Student: Which surface does this minibinder cover on its target, an ACT domain-containing protein from Actinokineospora?

Target: MPKYAKAAAKPRNFAIILAGHVTADGIVKIIGALRAIGPGPVTQQPDHILARITWNTGLADLANLKLKLEAAAEERDAVDEIDLLG

Starting binder: SSPELEAELKQLKKVIDATFDVLAMQMKDPEAKKVYLEIAAEAKKSNDPDEKLRIFKEGAEKNAELFANYADLIDDAIVDIEAMIEEFKAKQ

Tutor: It covers a largely nonpolar helix face and a neighboring acidic strand. All structures and outcomes here are computed, with no experimental confirmation.

Student: Binder Q26 hydrogen-bonds to the backbone of target I82, while K34 makes no lasting contact. What happens to affinity with Q26I+K34S?

Tutor: Predicted affinity falls sharply. I26 only grazes target L59 and L62. Losing the polar side chain may matter, but the two substitutions are not separated here.

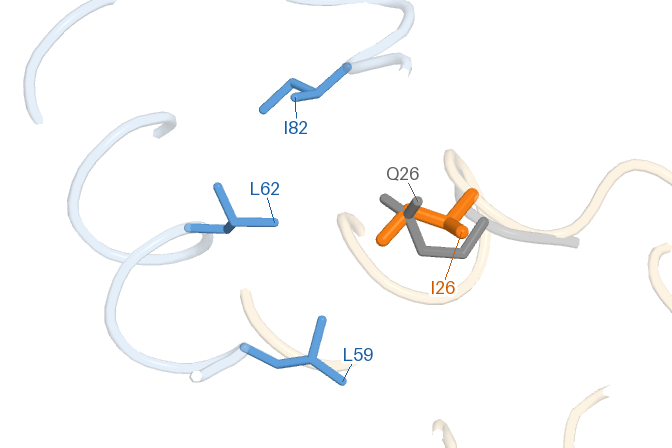
Q26I near target L59, L62 and I82, with the old side chain gray, the new one orange and target residues blue. Throughout, dashed lines are the polar contacts of just the one model drawn; the text goes by what most predictions agree on, which may be fewer bonds.

Student: Binder V79 brushes target P2 and K3. Is V79L enhancing, neutral or detrimental?

Tutor: Neutral, in the prediction. The leucine rests against target Y4, apparently adding little.

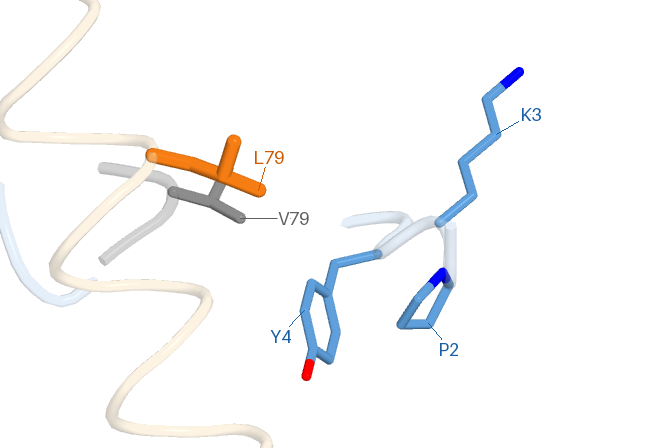
V79L near target P2, K3 and Y4.

Student: Binder E86 has no regular partner on the target. If we make E86A, do we lose affinity?

Tutor: No, predicted affinity is kept, probably because neither side chain engages the target.

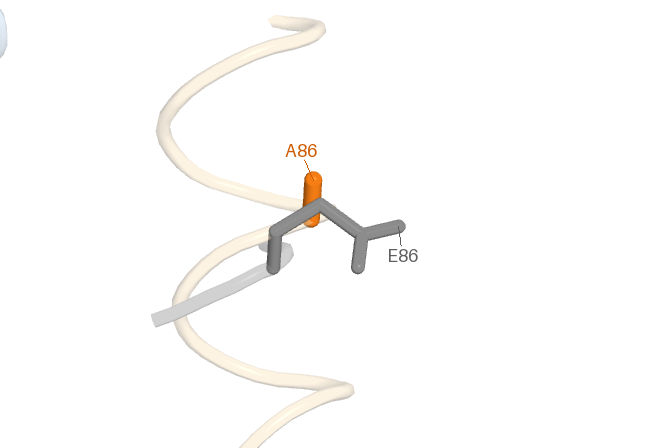
E86A, with no target residue close enough to show.

Student: Binder A18 sits against target A63 and L67. Does A18R change the binder's hold?

Tutor: Yes, it is expected to lose much of its hold. No reliable bound arrangement emerges, which suggests arginine is too bulky for this spot.

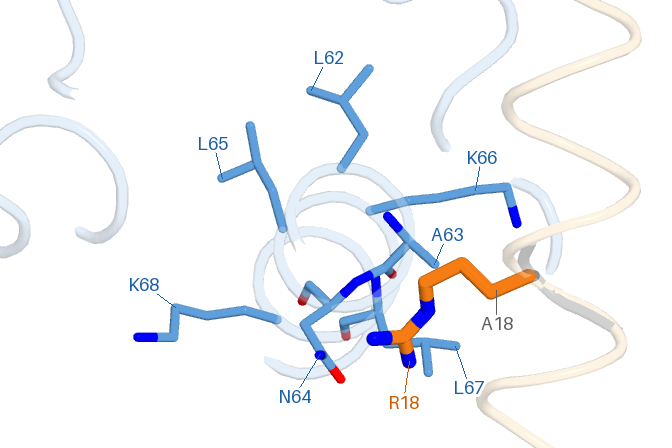
A18R overlaid on the earlier design's pose, beside target L62 through K68.

Student: Binder K14 grazes target L67, and V22 nestles among target L59, L62, A63 and K66. Should K14A+V22S bind worse than the best design so far?

Tutor: Yes, it is predicted to bind far worse, with no dependable placement. A polar serine in that nonpolar cluster is the likelier cause, though neither substitution is tested alone.

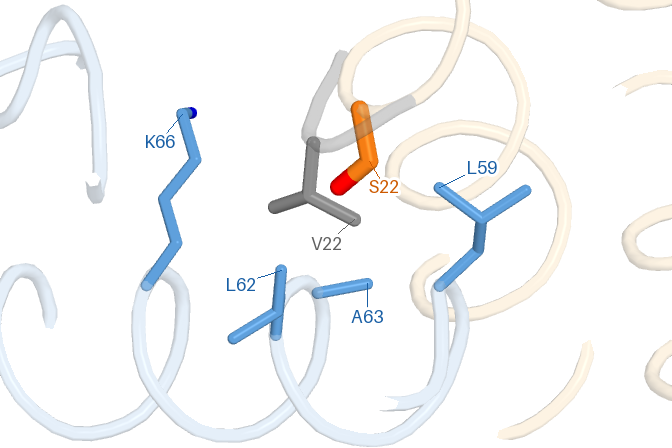
V22S among target L59, L62, A63 and K66.

Student: Binder D21 lies against target K66 and forms a salt bridge with it. What does D21F do to affinity?

Tutor: Computed affinity drops steeply, and the binding position becomes uncertain. Phenylalanine cannot pair with the lysine's charge, which may explain the loss.

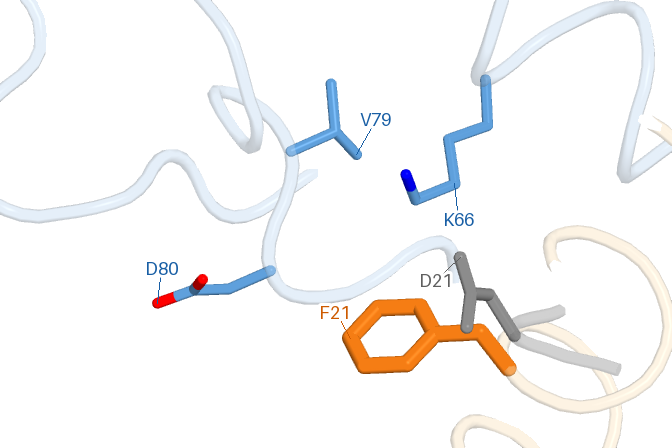
D21F near target K66, V79 and D80.

Student: Back at binder Q26, with its bond to target I82, how would you classify Q26V?

Tutor: Strongly detrimental, by prediction. Valine makes no lasting contact, and packing is lost between binder D21 and target K66, and between binder L73 and target L59. A nonpolar side chain branching close to the backbone may suit this helical position poorly.

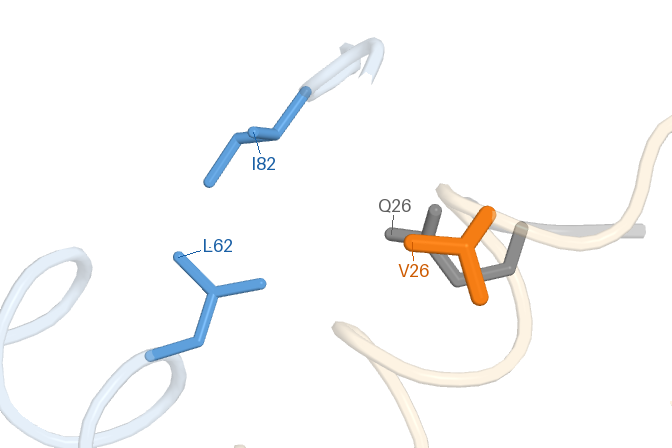
Q26V near target L62 and I82.

Student: Binder L23 leans on target L59. Do we lose affinity with L23R?

Tutor: Yes, predicted affinity falls greatly. No convincing complex forms, perhaps because a long, charged side chain fits badly beside the target's leucine.

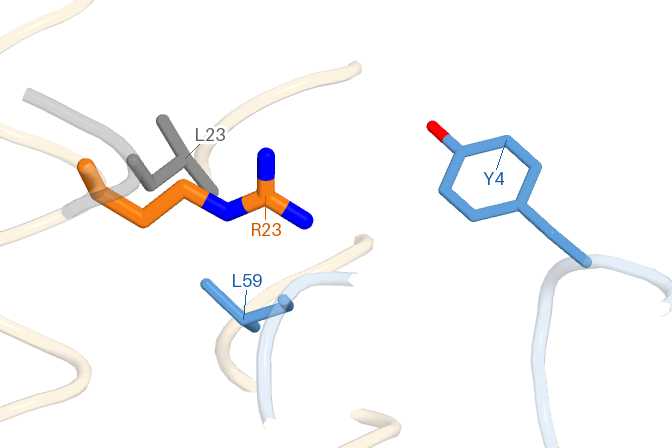
L23R near target Y4 and L59.

Student: If we swap in L23I at that same contact, does the binder hold on differently?

Tutor: Not really; its modelled hold is similar. I23 leaves target L59, binder V22 loses some packing and Q26 loses its hydrogen bond, while binder K14 settles against target L67. That hydrogen bond therefore seems dispensable.

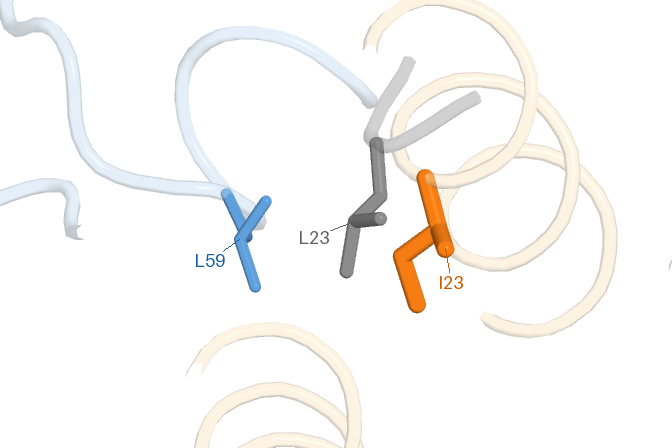
L23I beside target L59.

Student: Binder L23 touches target L59, and binder K33 forms a salt bridge with target E81. Should L23E+K33Q bind worse?

Tutor: Yes, predicted binding is worse. E23 still meets L59, but Q33 loses the bridge. Binder K28 pairs with E81 instead, and binder M25 slips off target V79 and I82. Either substitution could be responsible.

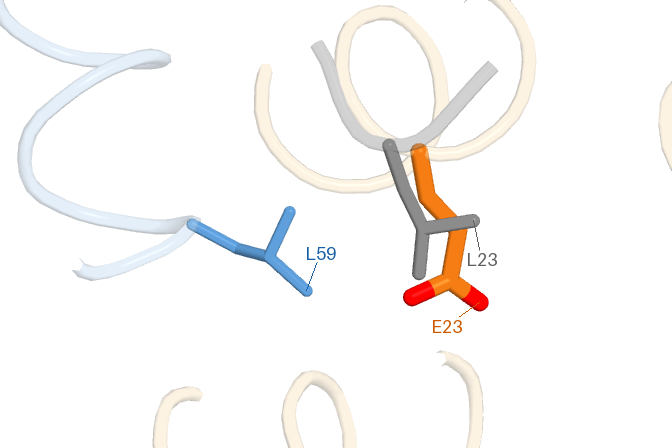
L23E beside target L59.

Student: What happens to affinity when K33R alone alters that partner of target E81?

Tutor: Predicted affinity rises, making this the best design so far. R33 keeps the salt bridge, and binder K28 also pairs with E81. Arginine's longer reach may let both approach the acid.

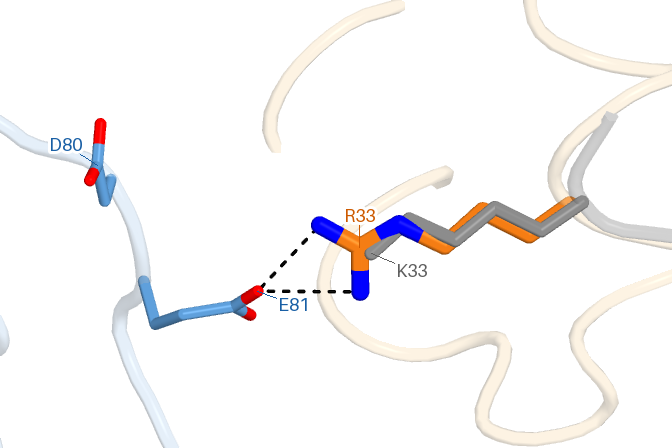
K33R near target D80 and E81.

Student: With K33R carried forward, binder T19 skims target L59, A60 and A63, while the binder's own A60 has no stable contact. How would you classify T19L+A60S?

Tutor: Enhancing, in the prediction, so both are kept. L19 packs against target L59 and A60, while S60 stays off the interface. Binder L23's packing, Q26's hydrogen bond and a salt bridge from binder D80 to target K6 are lost, and binder D21 nears the like-charged target D77. Leucine's nonpolar coverage plausibly outweighs this, though its effect is not isolated.

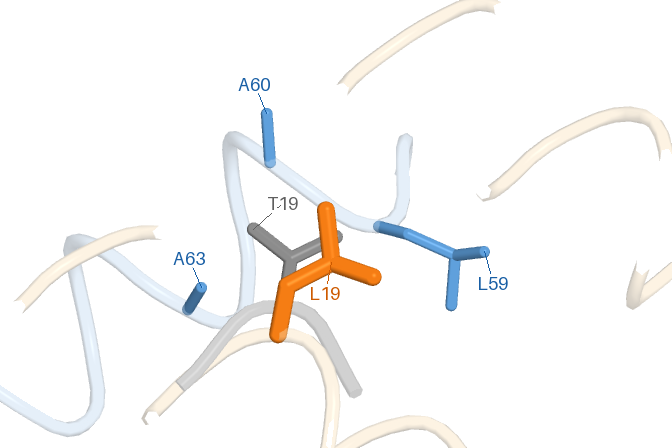
T19L near target L59, A60 and A63.

Student: Binder Q26 now only brushes target L59 and L62. Does Q26N cost affinity?

Tutor: No, computed affinity holds. Asparagine grazes L59, so a shorter polar amide seems acceptable.

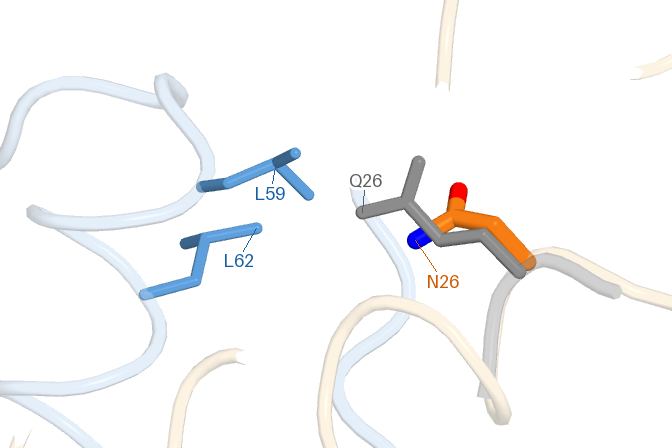
Q26N near target L59 and L62.

Student: Binder L23 now touches target L59 only lightly. Does L23Q alter the hold?

Tutor: Yes, the predicted hold is far weaker. Glutamine makes a similar light contact, so contacts do not explain it. This position may need to stay nonpolar.

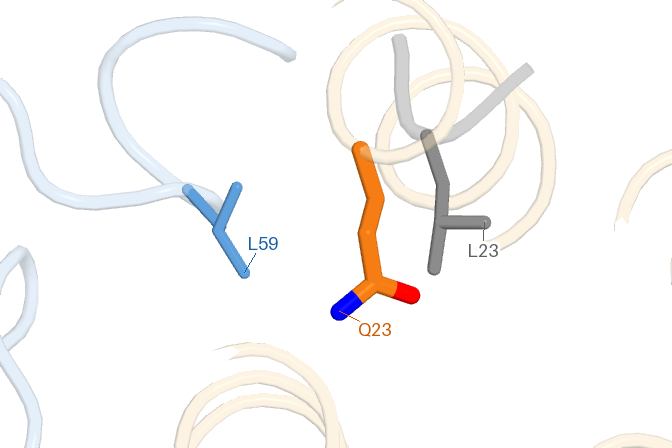
L23Q beside target L59.

Student: Binder V79 just reaches target K3. Should V79I bind worse than the best design so far?

Tutor: No, it is expected to bind about the same. Isoleucine makes no lasting contact, suggesting that touching K3 matters little.

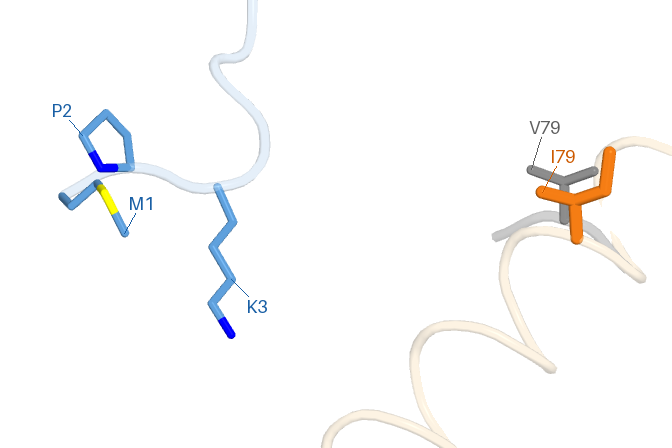
V79I near target M1, P2 and K3.

Student: Binder M25 lies across target K66, D80 and E81. What happens to affinity with M25L?

Tutor: Predicted affinity falls sharply. Leucine retains only E81. Binder D21 loses its bridge to K66 and V22 leaves target A63, although binder M84 gains contact with target A60. Methionine's flexible, unbranched chain probably fits better between helix and strand.

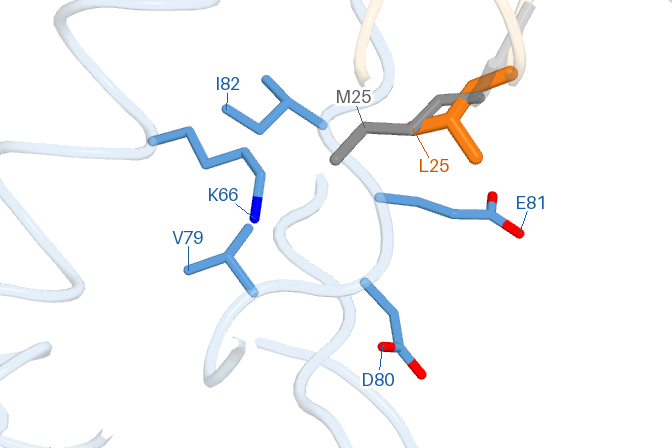
M25L near target K66 and V79 through I82.

Student: Binder Y36 has no persistent contact, and binder V79 grazes target K3. Is Y36H+V79A enhancing, neutral or detrimental?

Tutor: Enhancing, by prediction, and it becomes the best design so far. Neither new residue engages the target steadily, so contacts reveal neither the reason nor which substitution helps.

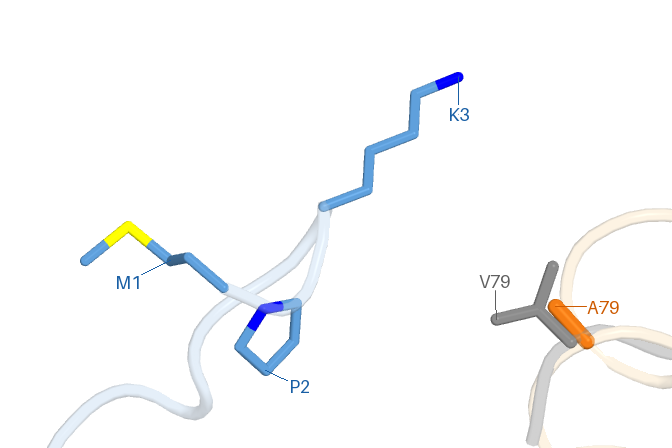
V79A near target M1, P2 and K3.

Student: Binder R33 pairs with target E81. If we revert it with R33K, do we lose affinity?

Tutor: No, modelled affinity is about the same, and R33 stays. Lysine forms the bridge too, so arginine's earlier advantage may depend on the surrounding sequence.

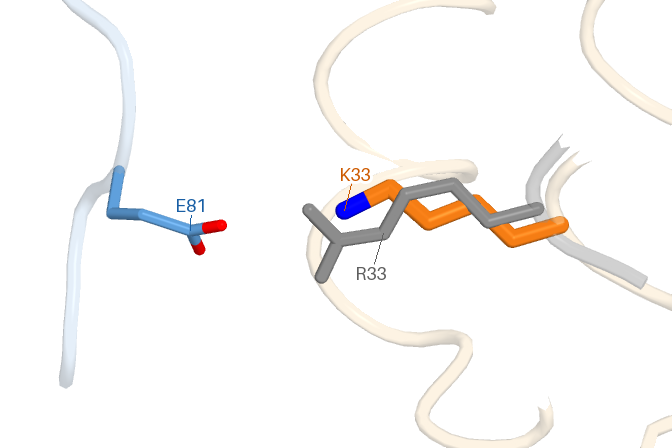
R33K beside target E81.

Student: Which design is best overall?

Tutor: The one carrying T19L+K33R+Y36H+A60S+V79A. It is predicted to bind far better than the start, with a confidently modelled interface.

Final binder: SSPELEAELKQLKKVIDALFDVLAMQMKDPEARKVHLEIAAEAKKSNDPDEKLRIFKEGSEKNAELFANYADLIDDAIADIEAMIEEFKAKQ

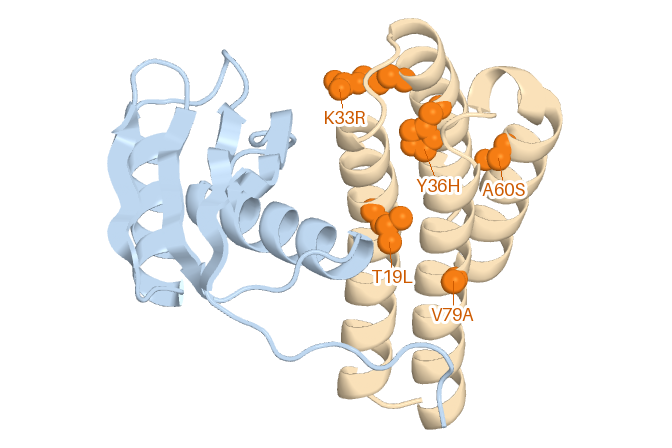
The final complex, with the target pale blue, the binder pale orange and side chains that differ from the start as orange spheres.

Student: What does this target want from a binder?

Tutor: The predictions favor a nonpolar face against the target helix from L59 to L67. On the binder, that means small A18, hydrophobic V22, leucine or isoleucine at 23 and probably leucine at 19, supported by V15 and L73. Binder D80 adds a hydrogen bond to the backbone of target A60.

Toward the strand, they favor flexible M25, acidic D21 opposite target K66, and positive side chains at binder 28 and 33 opposite target E81. Binder position 26 accepts glutamine or asparagine.

They argue against arginine at 18, phenylalanine at 21, leucine at 25, valine and probably isoleucine at 26, and polar or charged side chains at 23 and probably 22.